Scientist: The target is an Asp23/Gls24 family envelope stress response protein from Actinomycetota.

Its sequence is MSHDGHLIEGAGGSIRISGEALAGLVVTAAELVDGARVRRPRRGLDVTVKDASVHVTVEVAARYGAVLPELGDAIQRSVTEALRAATGLEVDGVDVAIEELDR

The starting nanobody is EVQLVESGGGVVQPGGSLRLSCAASGFTFSKYVMYWYRQAAGIERELIASISDSGKTRYVDSVKGRFTISRDNSENTMYLQMNSLRAEDTGLYYCASFLVDDGGPYPDLLLYWGQGTLVTVSS

In silico complex, binder last:
């Protein structure tokens, strides 16, 4: 019976997140944190999916005078939240590499 | 052209067992992590189990010891053996994968999921 009203199924689906859009998402999320600026987002961004987790590495410049462990933690939380919202997966980690101190 | 089709759902009594299948096509199945999710009415969907390309498994605490995920790469099929079923296991079960398209300087992420198969554990 086509059009069977007793069969309740969800629709399958797909989402494509381009590498450029994902990079932009990570940069935006990291730079929401006061005192952080992302460096080389095209080359310094790595995203992997492994063992049911998403993992990201991002290079940042920190504001002069920032407390680096606190800045790093804030960036990790902001990027993690953005990635969870965009992908629906667990985020295994966000590695923040502070490569420069800005004025 | 990527397709994931779940099957094997049904109505069982508490303590019963079911085996779910996820038939995959349109991609190199053996290369990717496969996931089982479930969604009960009125609740956010939750990841319950995963199996890596190398066969490593992970489970959330609520199903650990009762559910077993497995895969058969020669048949492009993933399975979920569900034992000791409980009322709270009732829901729509669907499979998913994140595929990676490495055609550019950054890899694209492609999330696919199937239509789901309904599991009802009635007391």
């Amino acid at each position: 019976m086509s059009h069977d009203g007793h069969l309740i199924e969800g629709a399958g689906g797909s989402i494509r997140i381009s590498g450029e859009a994902l990079a932009g998402l990570v940069v935006t999320a990291a730079e929401l944190v006061d005192g952080a600026r992302v460096r080389r987002p095209r080359r310094g961004l790595d995203v992997t999916v492994k063992d049911a987790s998403v993992h990201v590495t991002v290079e940042v410049a920190a504001r002069y005078g920032a407390v680096l462990p606190e800045l790093g933690d804030a960036i990790q939380r902001s990027v993690t939240e953005a990635l969870r919202a965009a992908t629906g997966l667990e985020v295994d980690g966000v590695d923040v590499a502070i490569e420069e101190l800005d004025r | 052209e990527v397709q994931l089709v779940e099957s094997g759902g049904g109505v069982v009594q508490p303590g019963g067992s079911l085996r779910l299948s996820c038939a995959a096509s349109g991609f190199t199945f053996s290369k990717y992590v496969m996931y089982w999710y479930r969604q009960a009415a009125g609740i956010e969907r939750e990841l319950i189990a995963s199996i890596s390309d190398s066969g490593k498994t992970r489970y959330v605490d609520s199903v650990k010891g009762r559910f077993t995920i497995s895969r058969d790469n020669s048949e492009n099929t993933m399975y979920l053996q569900m034992n000791s079923l409980r009322a709270e296991d009732t829901g729509l079960y669907y499979c998913a994968s994140f595929l990676v398209d490495d055609g550019g300087p950054y890899p694209d992420l492609l999330l696919y999921w199937g239509q789901g198969t309904l599991v009802t554990v009635s007391s």

Where do they meet?

Colleague: The nanobody's CDR3 loop and the framework after it pair, backbone to backbone, with the target strand from Gly13 to Ile17. CDR3 also covers a hydrophobic patch around the target's Leu22 and Val49. Numbering is sequential along each chain. Nothing here is measured in a lab: the structures and the effects are all computed.

Scientist: What's the likely effect of L110I?

Colleague: Likely no real change in binding, so the parent sequence, our best so far, stays. Either side chain rests against the target's Arg16, and the two are similar in size and hydrophobicity.

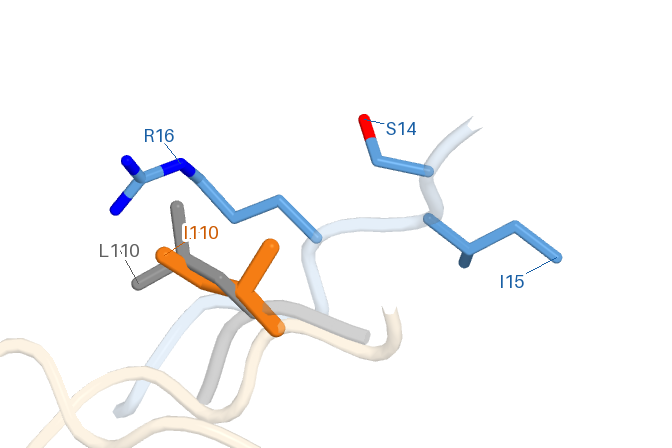
L110I, with the old side chain in gray, the new in orange, and target Ser14, Ile15 and Arg16 in blue. The close-ups each come from a single predicted structure, whose polar contacts are dashed; the discussion ignores those that don't recur across predictions.

Scientist: With D108Y/L109D, is binding tightened or loosened?

Colleague: Loosened, by the look of the prediction. In the parent sequence, Asp108 forms a salt bridge with target Arg16 and a hydrogen bond to the Gly19 backbone, while the binder's Leu109 sits against target Leu22 and Val49. This candidate cannot be placed reliably. A charge probably suits that patch poorly, but either substitution could be responsible.

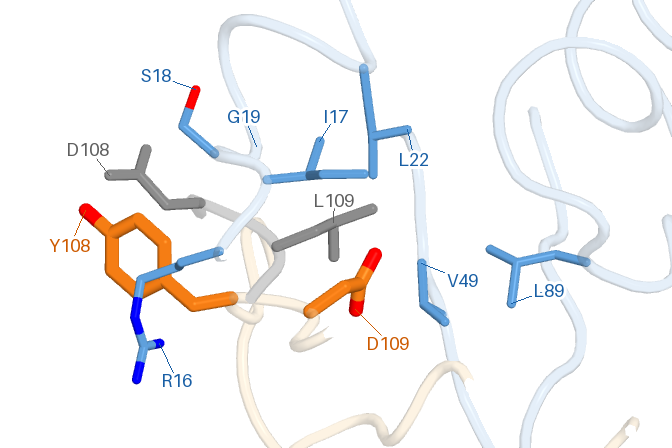
D108Y/L109D beside target Arg16, Gly19, Leu22 and Val49.

Scientist: Does D108A bring about stronger binding than the parent sequence has?

Colleague: No, predicted binding weakens, and the pose is uncertain. Alanine can make none of aspartate's polar side-chain contacts, which may leave this part of CDR3 less well anchored.

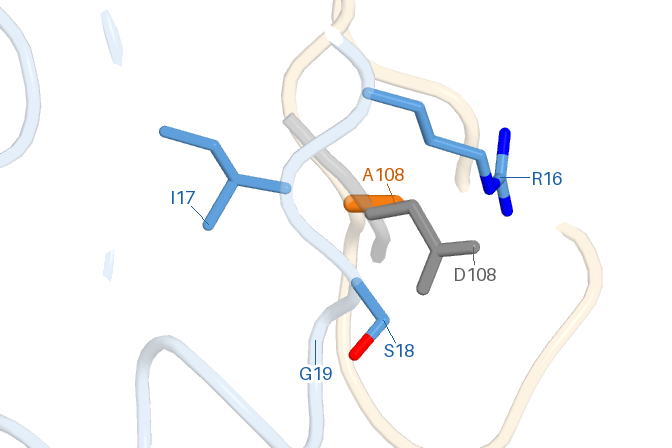
D108A beside target Arg16, Ser18 and Gly19.

Scientist: How would L110G change the binder's engagement with the target?

Colleague: It strengthens modelled engagement, and this candidate becomes the parent sequence. Leucine lies against target Arg16, whereas glycine only grazes it and Ile15. The binder's Tyr112 now meets Arg16, but its Asp101 and Asp108 lose their salt bridges to that residue. Those bridges seem dispensable, though the contacts don't readily explain the gain.

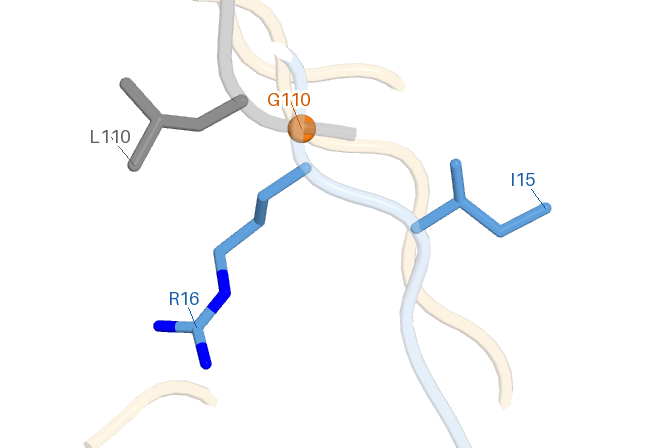
L110G beside target Ile15 and Arg16.

Scientist: Would Y106S/L109F be considered an affinity-maturing change?

Colleague: No, it sharply erodes predicted affinity, and no dependable pose emerges. The binder's Tyr106 spans target Gly19, Glu20 and Ala23 on a helix, plus Leu45 and Val47. Serine is probably too small to cover them, and phenylalanine may crowd the space at 109, but the effects aren't separated.

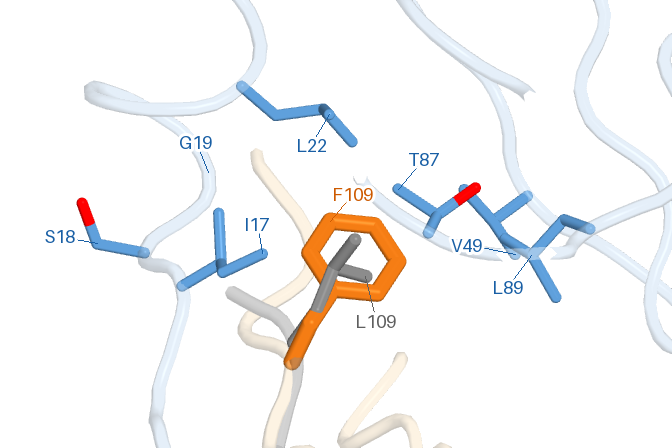
L109F beside target Ile17, Leu22 and Val49.

Scientist: What's the likely effect of K31S/F98L?

Colleague: Likely a gain in binding, and both substitutions carry forward. Position 31 in CDR1 has no consistent target contact before or after. At 98 in CDR3, leucine meets target Leu89 just as phenylalanine does. The contacts show neither why the pair helps nor which member matters.

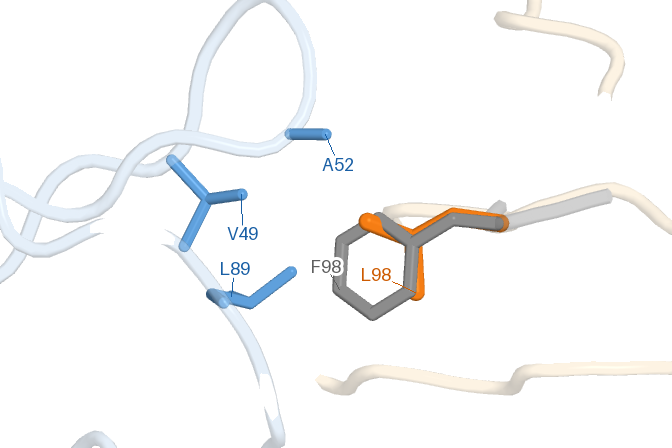
F98L beside target Val49, Ala52 and Leu89.

Scientist: With P107A, is binding tightened or loosened?

Colleague: Greatly loosened, the prediction suggests. The binder's Pro107 nestles against target Val47 and Val49, while the alanine candidate has no trustworthy placement. Proline both offers a nonpolar ring and restricts the backbone, so it may hold CDR3 in a shape that fits.

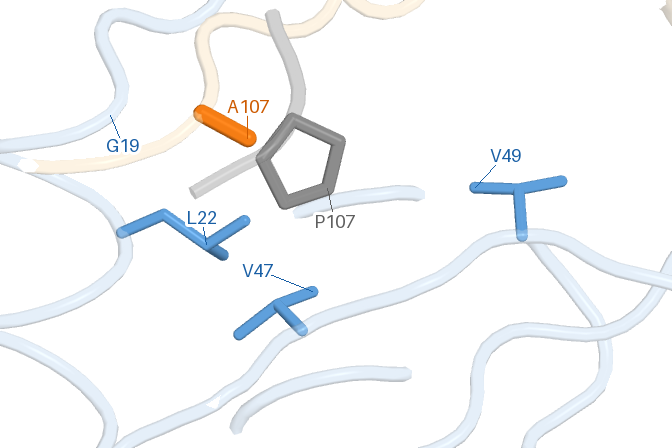
P107A beside target Leu22, Val47 and Val49.

Scientist: Does S52N/Y106L bring about stronger binding?

Colleague: No, computed binding is far weaker. In CDR2, Asn52 hydrogen-bonds to target Asp51, which serine hardly reaches. The binder's Leu106 keeps target Gly19, Ala23 and Val47 but loses Glu20 and Leu45. Losing the ring's coverage plausibly outweighs the new bond, though neither substitution is seen alone.

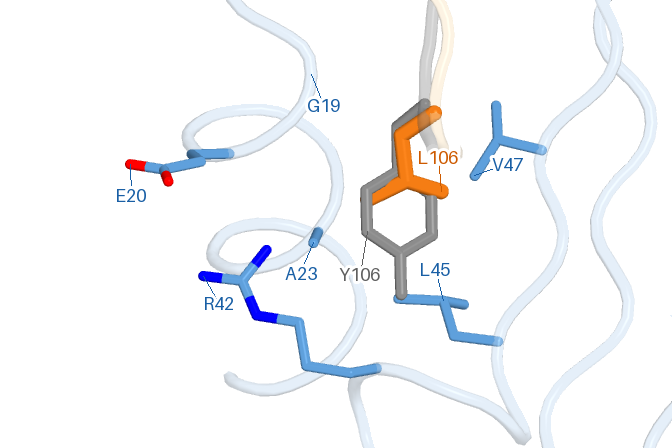
Y106L beside target Gly19, Glu20, Ala23, Leu45 and Val47.

Scientist: How would D108S/L109Y change engagement?

Colleague: It weakens predicted engagement severely, leaving the pose unresolved. Serine may not reproduce aspartate's bond to target Gly19, and tyrosine may be too bulky where leucine meets target Leu22 and Val49. Either could contribute.

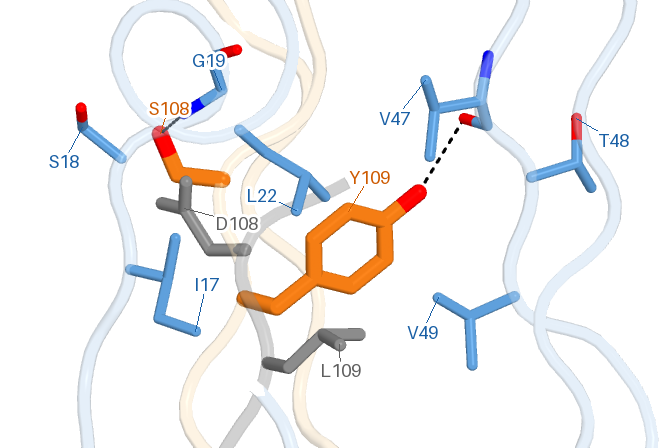
D108S/L109Y beside target Gly19, Leu22 and Val49.

Scientist: Would L109E count as affinity-maturing?

Colleague: No, expected affinity falls steeply. The binder adopts a different pose, with Glu109 making backbone hydrogen bonds to target Arg16 and Gly19. Leucine's pairing with target Ile17 is gone, as is its contact with Leu22 and Val49. Burying a charge is costly, which probably explains the move away from that patch.

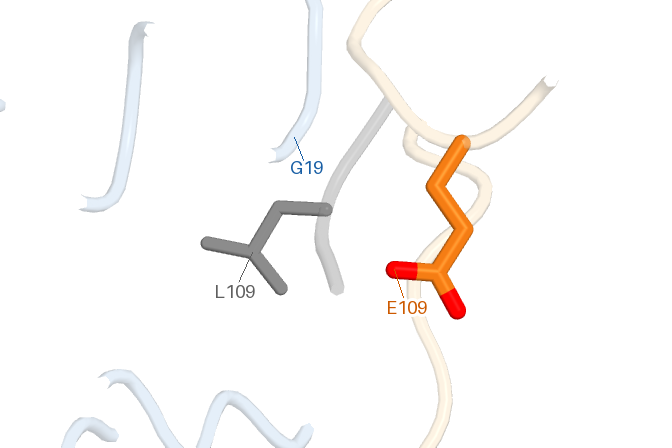
L109E beside target Gly19, with the old binder laid onto the new pose.

Scientist: What's the likely effect of L98K/L111F?

Colleague: Likely no real change, so the parent sequence stays. The binder's Lys98 trades contact with target Leu89 for a hydrogen bond to the Gly88 backbone. Its Phe111 keeps the backbone pairing with target Ile15 and adds packing against Ile15, Ile17 and Thr87, while its Tyr35 loses target Ala52. The gains and losses may cancel.

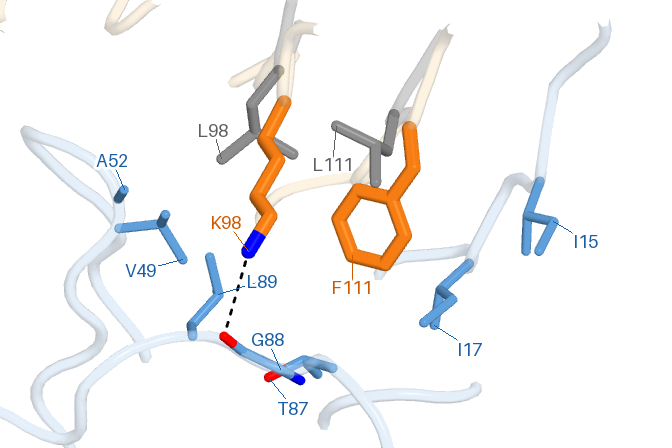
L98K/L111F beside target Ile15, Ile17, Thr87, Gly88 and Leu89.

Scientist: With Y35M/G110L, is binding tightened or loosened?

Colleague: Tightened, according to the prediction, and this becomes the parent sequence. Met35 in CDR1 keeps tyrosine's contact with target Ala52, and the restored Leu110 leans on target Arg16 again. The binder's framework Tyr37 now touches target Gly88 and hydrogen-bonds to its backbone. A slimmer, flexible methionine may allow that approach, but neither substitution can take sole credit.

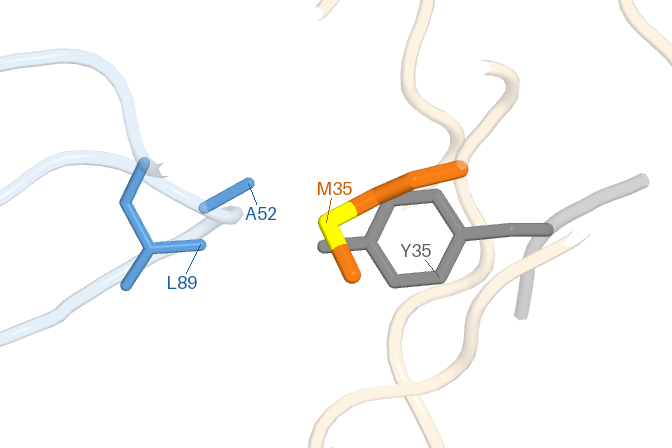
Y35M beside target Ala52 and Leu89.

Scientist: Does Y106N give stronger binding than the parent sequence?

Colleague: No, modelled binding is much weaker. Asparagine hydrogen-bonds to the backbone of target Leu45 and Val47, but of tyrosine's packing partners it retains only Gly19. The binder's Pro107 also loses target Val47. Added hydrogen bonds apparently cannot replace a broad ring here.

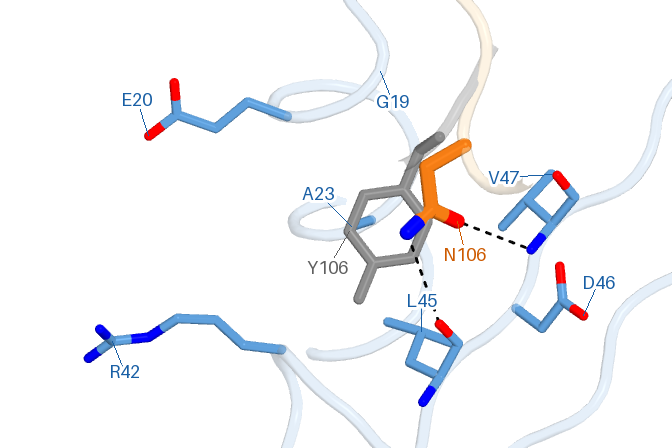
Y106N beside target Gly19, Ala23, Leu45 and Val47.

Scientist: How would L109Y/L111S change engagement?

Colleague: It greatly weakens computed engagement. Both positions keep their backbone pairing, and Tyr109 still meets target Leu22 and Val49, adding a hydrogen bond to the latter's backbone. However, the binder's Leu98, Val100 and Tyr106 lose target Leu89, Val49 and Leu45, respectively. Tyrosine may displace its neighbours, and serine may remove useful hydrophobic bulk.

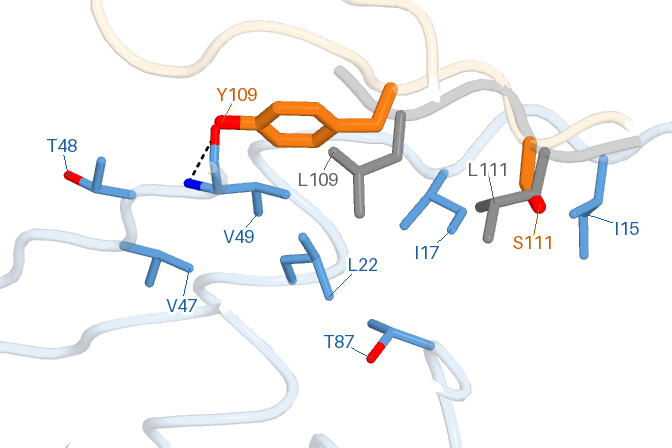
L109Y/L111S beside target Ile15, Ile17, Leu22 and Val49.

Scientist: Would L111W/Y112N be an affinity-maturing change?

Colleague: No, it erodes predicted affinity. The binder's Trp111 stays paired with target Ile15 and reaches Thr87 and Leu89. But where its Tyr112 lies against target Ser14, asparagine only brushes Gly13 and Ser14. That thinner contact or tryptophan's bulk could be the cost.

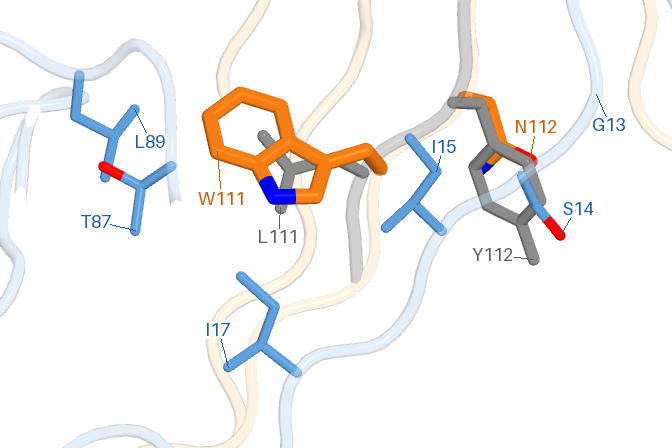
L111W/Y112N beside target Ser14, Ile15, Thr87 and Leu89.

Scientist: What's the likely effect of P107G/L111A?

Colleague: Likely a large loss in binding, with no reliable pose. Glycine removes the ring that meets target Val47 and Val49, and may slacken the loop, consistent with P107A. Alanine could in principle keep leucine's backbone bond to target Ile15, but its share of the loss is unknown.

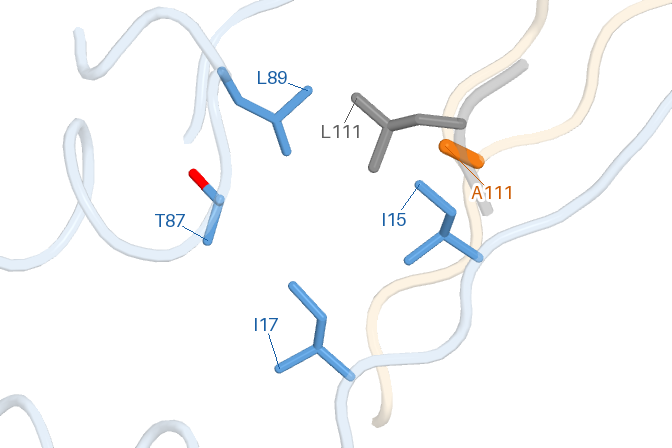
L111A beside target Ile15, Ile17, Thr87 and Leu89.

Scientist: With M35Y/Y106F, is binding tightened or loosened?

Colleague: Loosened, going by the prediction. The binder's Phe106 keeps tyrosine's contacts except target Glu20. Its Tyr35 only skims target Ala52 and Leu89, and its Tyr37 loses target Gly88. That fits the idea that methionine lets the framework approach, although the missing hydroxyl at 106 may also matter.

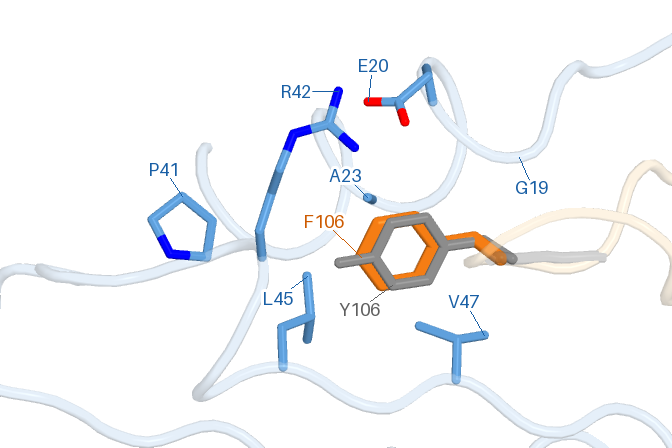
Y106F beside target Gly19, Glu20, Ala23, Leu45 and Val47.

Scientist: Does V33Y bring about stronger binding?

Colleague: No, predicted binding weakens. Val33 in CDR1 touches target Asp51, while tyrosine also reaches Lys50 and Ala52 and hydrogen-bonds to the Asp51 backbone. The binder's Arg58 switches its salt bridge from target Glu90 to Asp92. These contacts don't clearly account for the loss.

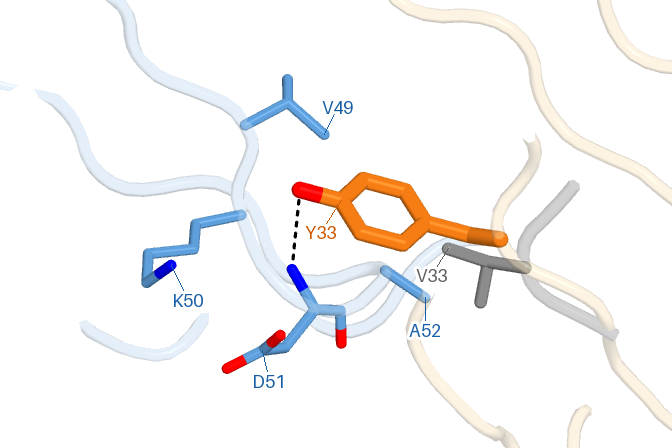
V33Y beside target Lys50, Asp51 and Ala52.

Scientist: Which candidate ranks best overall?

Colleague: The one from Y35M/G110L, which differs from the start by K31S/Y35M/F98L. It ranks far above the start, and its interface is confidently predicted.

Its sequence is EVQLVESGGGVVQPGGSLRLSCAASGFTFSSYVMMWYRQAAGIERELIASISDSGKTRYVDSVKGRFTISRDNSENTMYLQMNSLRAEDTGLYYCASLLVDDGGPYPDLLLYWGQGTLVTVSS

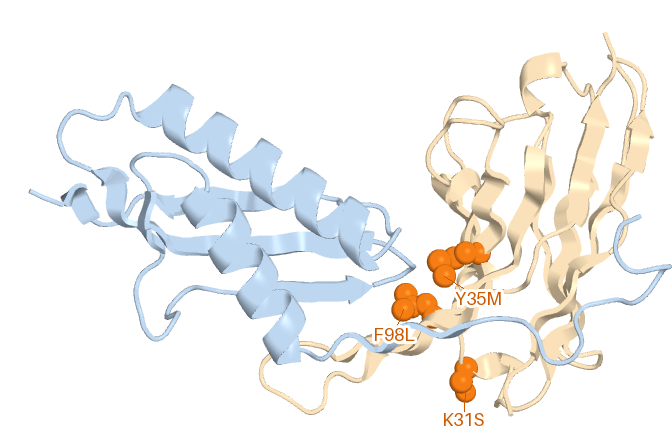
The whole complex, with the target pale blue, the binder pale orange, and the K31S/Y35M/F98L side chains as orange spheres.

Scientist: So what does this target want from a binder?

Colleague: The predictions favor backbone pairing from binder positions 109, 111 and 113 to target Ile17, Ile15 and Gly13, with CDR3 side chains fitted alongside. That means a broad tyrosine ring at 106, a rigid proline at 107, aspartate at 108 to bond with target Gly19, and leucine at 109 against target Leu22 and Val49. Position 110 is more forgiving.

Around that core, they favor the binder's Met35 near target Ala52 and its Leu98 against target Leu89, though each comes with a partner substitution. The binder's Tyr37 bonds to target Gly88, and its Lys56 and Arg58 form salt bridges with target Asp51 and Glu90.

They disfavor small or nonaromatic residues at 106, losing the proline at 107 or the aspartate at 108, acidic residues and probably aromatic ones at 109, and tyrosine at 33. Preserving the close hydrophobic fit appears to count for more than adding hydrogen bonds.